# Shaping a Nanobody Against a Glutaredoxin Domain

The starting design is a 116-residue nanobody with no reliably predicted way of sitting on its target, a glutaredoxin domain-containing protein from Chloroflexota. All structures and binding changes here come from computer modelling, not from measurement.

Target sequence: MTEPASDIVMYTHPDCPFSAAAKMDYRRNKITYTEIDLGAQPDKIPELTALTDGERITPVIVENGQVTIGFKGQY

Starting nanobody: QLQLVESGGGLVQAGGSLRLSCTASGSADSLGWFRQGPGKEREFVAYIRISDGNTYYADSVKGRFTISRDNAKNTLYLQMNSLKSEDTAVYYCAAREKGFFSFNVWGKGTRVTVSS

Predicted structure:
């Protein structure tokens, strides 16, 4: 039985080093999240820009309705 | 089209210092440095976000390298101190333009060789 899906969603891009850092940190700390890779799913870009006032910024982390722009302030 | 031109590379002995420059022909949201060592993949070194001046460094260079910018000259700098042989690489200036998720403009690179 796999663990249930987390309520944490992380929007990432494959060429973004800060997205990579966030994923590595979450994996190291065993934090489960759903990844939305905007390189693999470009149709999700409007979903991201709705969270960022139109800016193409990654990573963006949504947890319990709270939106965090960047990883440790980096984007 | 935004263009980036690096300069300042050369041969330096371990423990030495070198400053790289990058002149940009236009504006960007972020400017940064990457490097590619012999037989290695290109790796992130440092960046500066133009809107707020926020900087970020790869762990391998933190405390030894300093990124800075001269707004009037539209020039990015990388001050490299306490150089090691593993810093030998071609150093690339890079920019992230508005509307791009990642660095999308690249210079041709400047070679840095650190000898023991």
């Amino acid at each position: 039985m796999t663990e249930p899906a987390s309520d944490i969603v992380m929007y990432t891009h494959p060429d973004c080093p800060f997205s990579a850092a966030a994923k590595m940190d979450y994996r190291r700390n065993k934090i489960t999240y759903t990844e939305i890779d905007l390189g693999a799913q470009p149709d999700k870009i409007p979903e991201l820009t709705a969270l960022t006032d139109g800016e193409r910024i990654t990573p963006v982390i949504v947890e319990n309705g709270q939106v965090t722009i960047g990883f440790k302030g980096q984007y | 089209q935004l263009q980036l031109v690096e300069s300042g590379g050369g041969l330096v002995q371990a423990g030495g210092s070198l400053r790289l420059s990058c002149t940009a022909s236009g504006s960007a949201d972020s400017l940064g440095w990457f490097r590619q060592g012999p037989g290695k993949e290109r790796e992130f070194v440092a960046y500066i976000r133009i809107s707020d001046g926020n900087t970020y460094y790869a762990d391998s260079v933190k405390g030894r390298f300093t990124i800075s910018r001269d707004n009037a000259k539209n020039t990015l700098y990388l001050q490299m101190n306490s150089l090691k042989s593993e810093d030998t690489a071609v150093y690339y200036c890079a920019a992230r333009e508005k509307g791009f998720f990642s660095f999308n403009v690249w210079g041709k690179g400047t070679r840095v060789t650190v000898s023991s």

Residues are numbered sequentially along each chain, not by an antibody scheme. Every substitution is in the nanobody, and each mutant is compared with the template, the best design up to that point.

## Ser102Gly

Ser102 lies in the nanobody's third binding loop, CDR3, and has no assignable contacts while the pose is uncertain. What does removing its side chain do?

The substitution is predicted to boost binding, and the mutant becomes the template. A defined pose emerges, with Gly102 just grazing target Asp15 and Cys16. Glycine's small size or backbone freedom may let the loop settle against this surface.

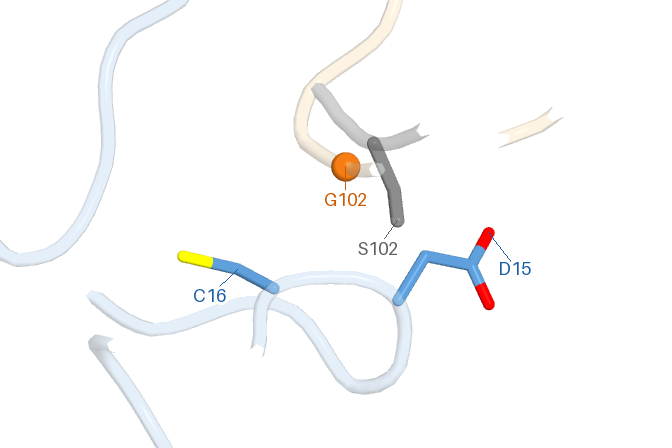
Ser102Gly, with the old residue in gray, the new one in orange, and target Asp15 and Cys16 in blue. Throughout, dashed lines are the polar contacts of just the one model drawn; the text goes by what most predictions agree on, which may be fewer bonds.

## Phe101Trp

Neighboring Phe101 nestles among target His13, Leu38, Ile45, Leu48, Arg56, Ile57 and Thr58. How does this largely hydrophobic pocket take a bigger ring?

Predicted affinity is far lower, so the template stays. The mutant has no dependable pose, which suggests that the bulkier indole is hard to accommodate.

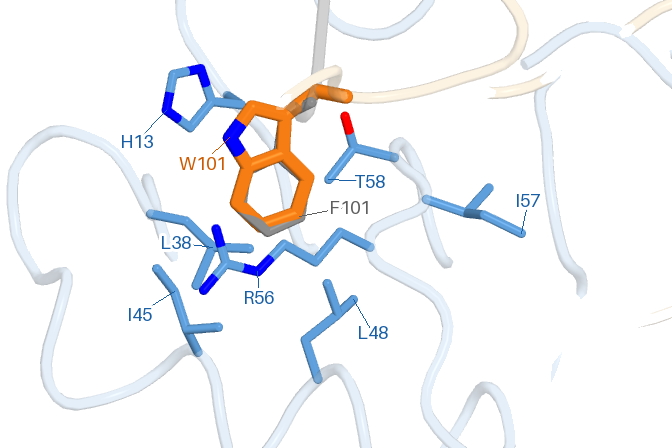
Phe101Trp among target His13, Leu38, Ile45, Leu48, Arg56, Ile57 and Thr58.

## Tyr47Phe and Gly99Pro

Framework residue Tyr47 rests on target Phe18 and hydrogen-bonds to Gln74 and the Tyr75 backbone, while Gly99 in CDR3 brushes target Arg56. What follows from removing the hydroxyl and stiffening the loop?

The pair brings a large predicted loss and is dropped. The nanobody can no longer be placed reliably. Lost polar contacts or a distorted loop could be responsible, and this mutant cannot separate the two.

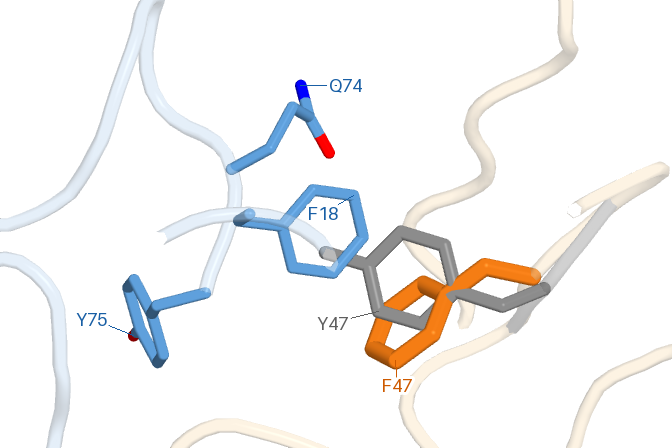
Tyr47Phe, laid onto the earlier design's pose, near target Phe18, Gln74 and Tyr75.

## Arg49Val and Tyr56Ala

In the nanobody's CDR2 region, Arg49 lies against target Tyr75, and Tyr56 against target Phe18 and Gln74. How do smaller side chains fare?

This mutant is far inferior by the score and is set aside. No clear pose remains. Valine and alanine may be too short to reach those partners, though neither can be blamed individually.

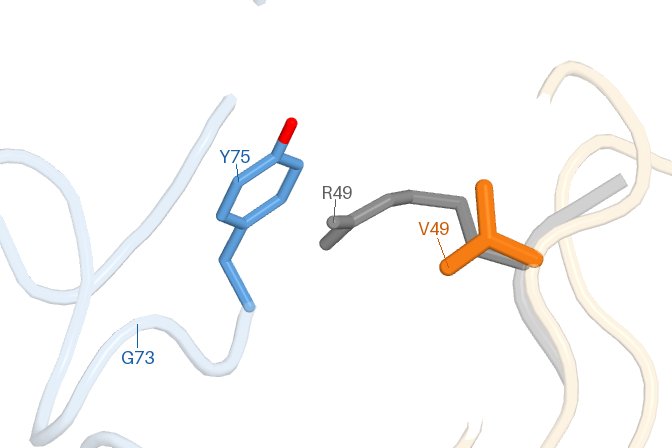
Arg49Val beside target Gly73 and Tyr75.

## Asp29Tyr and Arg96His

Asp29 in CDR1 has no consistent target contact, and Arg96 at the base of CDR3 only skims target Arg56 and Tyr75. What happens when rings replace both charged side chains?

The result is a large predicted gain, and both substitutions enter the template. Tyr29 lies against target Glu55 and Ile57, hydrogen-bonding to Glu55 and the Arg56 backbone. His96 also bonds to that backbone and meets Ile57, which the nanobody's Phe101 gives up. Together they probably secure a target loop that was only partly engaged.

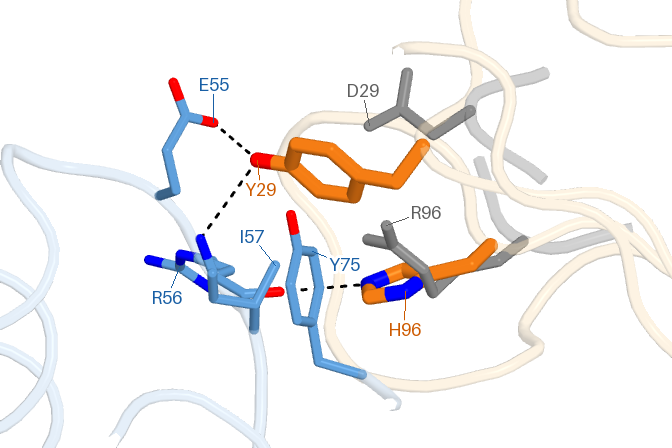
Asp29Tyr and Arg96His with target Glu55, Arg56, Ile57 and Tyr75.

## Tyr47Phe

In the new template, Tyr47 still touches target Phe18 and hydrogen-bonds to Gln74 and the Tyr75 backbone. What does deleting only its hydroxyl do?

It is predicted to diminish binding sharply, and tyrosine stays. Phe47 retains the contact with target Phe18 but neither hydrogen bond. A plausible cause is that it lets go of the target's C-terminal end without making any replacement contact there.

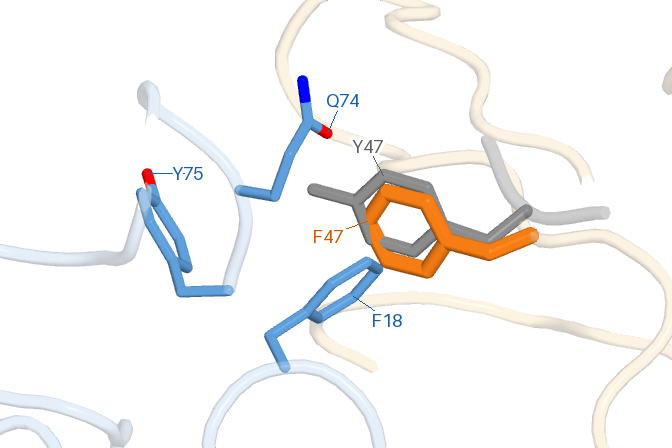
Tyr47Phe beside target Phe18, Gln74 and Tyr75.

## Phe103Tyr

Phe103 in CDR3 leans on target Pro17 and shares a backbone-to-backbone hydrogen bond with target Asp15. What does adding a hydroxyl do?

The substitution is predicted to be helpful and is carried forward. Tyr103 makes the same contacts as before. Elsewhere, the nanobody's Tyr47 gains packing against target Gln74 and loses its bond to the Tyr75 backbone. These shifts do not clearly explain the gain.

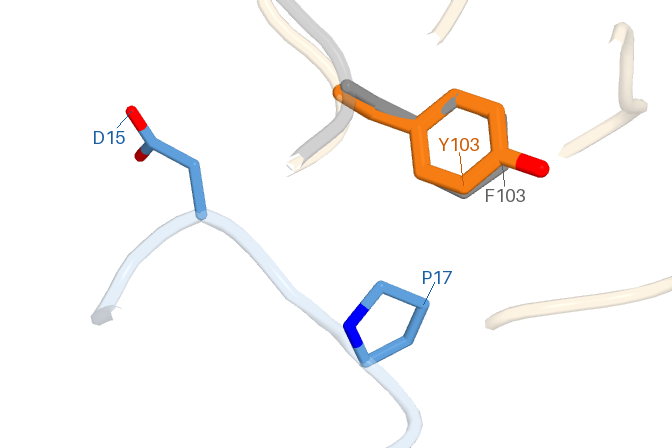
Phe103Tyr next to target Asp15 and Pro17.

## Phe101Trp and Tyr103Phe

Phe101 occupies the pocket of target His13, Leu38, Ile45, Leu48, Arg56 and Thr58, while Tyr103 holds target Asp15 and Pro17. What if the first grows and the second reverts?

Predicted affinity is much lower, and neither substitution is kept. Trp101 reaches the same pocket residues, and Phe103 adds target Phe18. Other nanobody residues gain contacts with target Tyr75, but Phe44 leaves target Pro17, and Tyr47 and Asn54 lose their hydrogen bonds to target Gln74. The larger ring may shift the whole nanobody, although earlier mutants count against both substitutions.

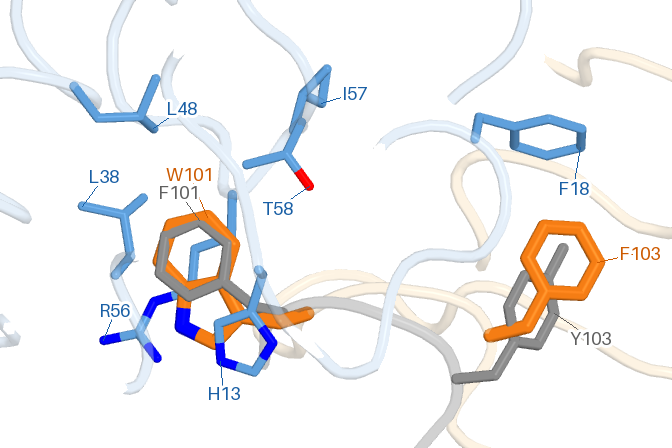
Phe101Trp and Tyr103Phe with target His13, Phe18, Leu38, Leu48, Arg56, Ile57 and Thr58.

## Tyr103His

Tyr103 covers target Pro17 and pairs its backbone with that of target Asp15. How does a smaller, more polar ring compare?

Histidine is predicted to be very harmful, so the template is unchanged. His103 preserves both contacts, while the nanobody's Asn54 loses its hydrogen bond to target Gln74. The local contacts leave the size of the loss unexplained, though a six-membered ring may cover proline better.

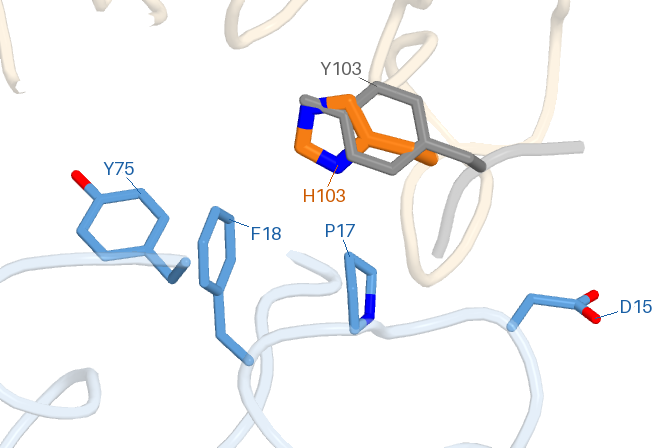
Tyr103His near target Asp15, Pro17, Phe18 and Tyr75.

## Tyr47Leu

Tyr47 now presses against target Phe18 and Gln74 and hydrogen-bonds to the latter. What does a branched aliphatic side chain do here?

The substitution is predicted to be harmless but offers no clear gain, so the template keeps tyrosine. Leu47 touches both partners without the hydrogen bond. Other nanobody residues gain contacts with target Gly73 and Tyr75 and lose some with Pro17, Phe18 and Gln74. Unlike phenylalanine in an earlier template, leucine stays against Gln74, suggesting that this contact matters more than the hydroxyl itself.

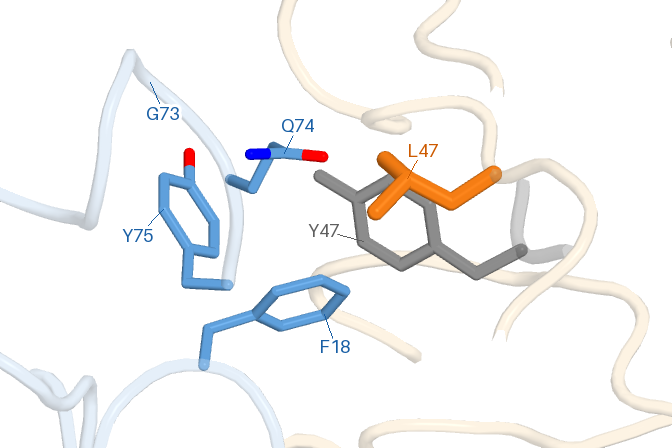
Tyr47Leu with target Phe18, Gly73, Gln74 and Tyr75.

## Gly102Thr

Gly102 makes only glancing contact with target Asp15 and Cys16. What comes of giving it a small polar side chain?

A large predicted loss follows, and glycine remains. The pose becomes uncertain, as it is with serine in the starting design. Both cases suggest that this spot lacks room for a side chain or needs glycine's flexibility.

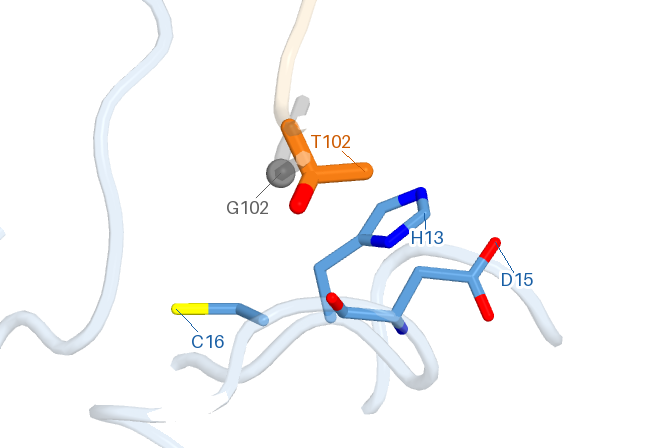
Gly102Thr beside target His13, Asp15 and Cys16.

## His96Arg

His96 hydrogen-bonds to the backbone of target Arg56 and sits against Ile57. What happens if arginine returns while the nanobody keeps Tyr29?

The reversion is predicted to diminish binding greatly and is discarded. Arg96 keeps the backbone bond but loses target Ile57. Tyr29 also loses its hold on target Glu55 and Arg56, while picking up Tyr75. Histidine therefore matters in its own right, perhaps because its compact ring lets Tyr29 seat properly.

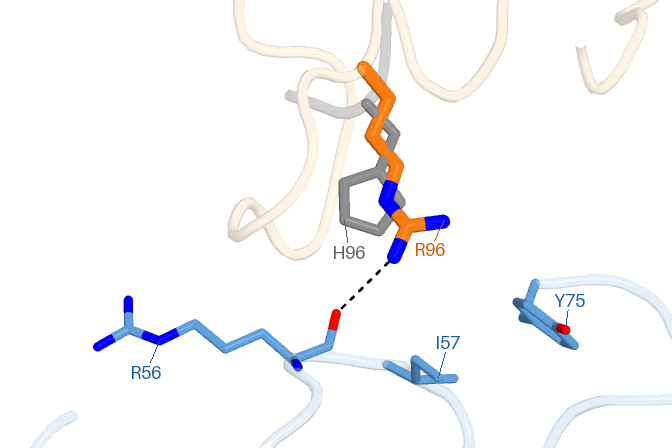
His96Arg near target Arg56, Ile57 and Tyr75.

## Tyr56Gln and Phe101Trp

The nanobody's Tyr56 contacts target Phe18 and Gln74, and Phe101 fills the pocket around target Leu38, Ile45 and Leu48. How do an amide and an indole fare together?

By the score, this mutant is far inferior to the template, which stands. No trustworthy pose is found. Tryptophan alone is unfavorable in an earlier template and may account for this, leaving glutamine's effect unknown.

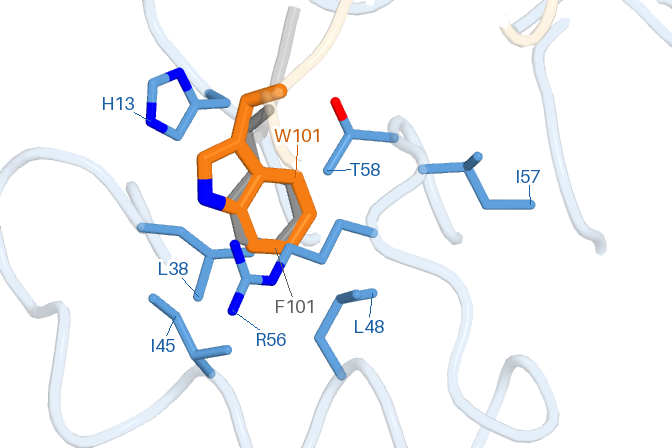
Phe101Trp amid target His13, Leu38, Ile45, Leu48, Arg56, Ile57 and Thr58.

## Phe100Pro

Phe100 in CDR3 has only a light contact with target Arg56. What is the effect of proline here?

Predicted affinity is far lower, and phenylalanine is retained. The complex loses its defined arrangement. Proline restricts the backbone and removes its amide hydrogen, which could misplace the nanobody's adjacent Phe101.

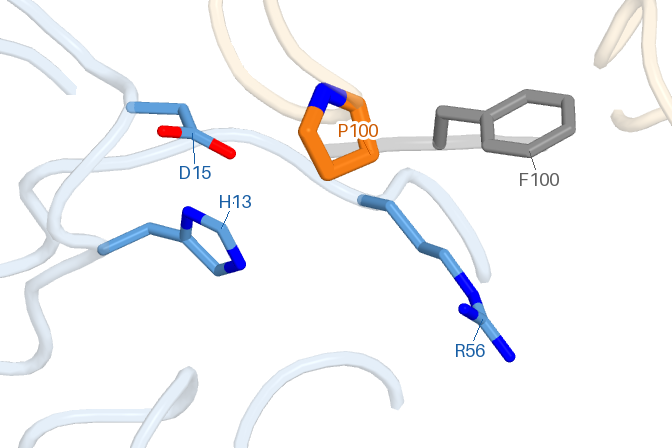
Phe100Pro with target His13, Asp15 and Arg56.

## Phe101Leu

Phe101 spans target His13, Leu38, Ile45, Leu48, Arg56 and Thr58. How does a smaller hydrophobic side chain suit the pocket?

Leucine brings a predicted loss, milder than that of tryptophan earlier, and is not adopted. It no longer reaches target Leu48 or Thr58, and the nanobody's Tyr47 loses its packing against target Gln74. Leucine probably has suitable chemistry but underfills the pocket.

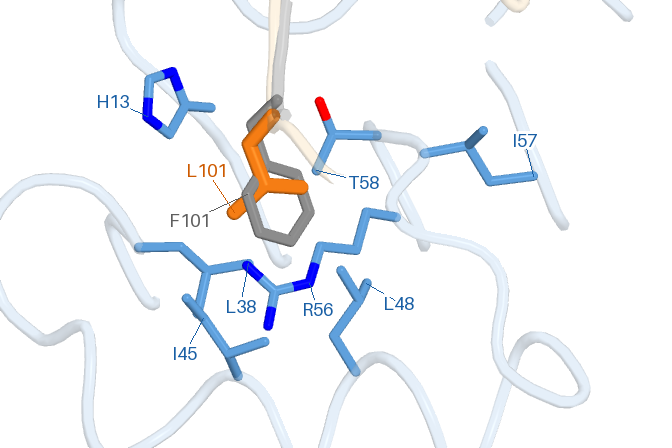
Phe101Leu among target His13, Leu38, Ile45, Leu48, Arg56, Ile57 and Thr58.

## Tyr29Phe and Phe100Tyr

Tyr29 touches target Glu55 and Ile57 and hydrogen-bonds to Glu55 and the Arg56 backbone, while Phe100 grazes target Arg56. What if one ring loses a hydroxyl and the other gains one?

The pair is predicted to be harmful and is left out. Phe29 keeps only target Ile57, and Tyr100 remains peripheral. The missing hydrogen bonds are the likelier cause, though neither substitution is tested alone.

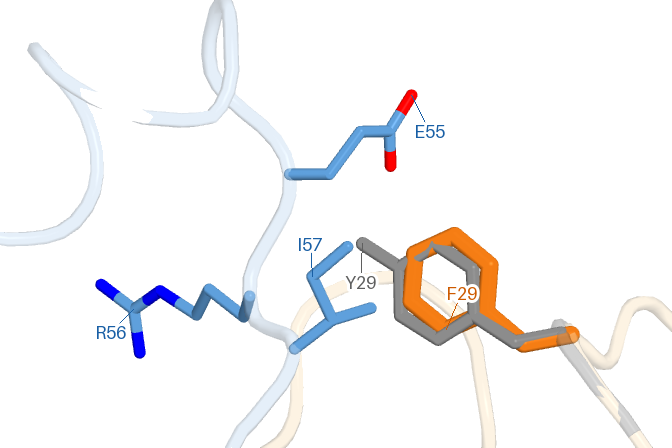
Tyr29Phe beside target Glu55, Arg56 and Ile57.

## Asp29Tyr, Arg96His, Ser102Gly and Phe103Tyr together

The best design overall carries these four substitutions. Its predicted affinity is far higher than that of the starting nanobody, and its interface is modelled with moderate confidence.

Final nanobody: QLQLVESGGGLVQAGGSLRLSCTASGSAYSLGWFRQGPGKEREFVAYIRISDGNTYYADSVKGRFTISRDNAKNTLYLQMNSLKSEDTAVYYCAAHEKGFFGYNVWGKGTRVTVSS

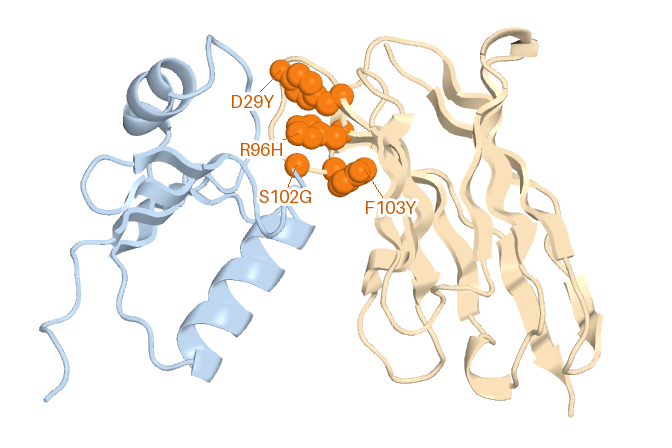
The whole final complex, with the target in pale blue, the nanobody in pale orange, and side chains that differ from the start as orange spheres.

## What this target wants from a binder

The predictions favor phenylalanine at nanobody position 101, where it appears to fit the target's hydrophobic pocket better than leucine or tryptophan. Beside it they favor glycine at 102 and tyrosine at 103, which lies on target Pro17 and bonds through its backbone to Asp15. The target loop from Glu55 to Ile57 is best served by rings that also form hydrogen bonds, the nanobody's Tyr29 and His96.

The nanobody's Phe34, Phe44, Tyr47 and Tyr56 form an aromatic surface over target Pro17 and Phe18, while its Arg49 and Asn54 hydrogen-bond to the target's Gly73 backbone and Gln74, respectively. Position 47 seems to need a side chain that reaches both target Phe18 and Gln74, as tyrosine and leucine do.

In the nanobody, the predictions argue against phenylalanine at 47, arginine at 96, proline at 100, tryptophan or leucine at 101, serine or threonine at 102, histidine at 103, and shortening 49 and 56 together.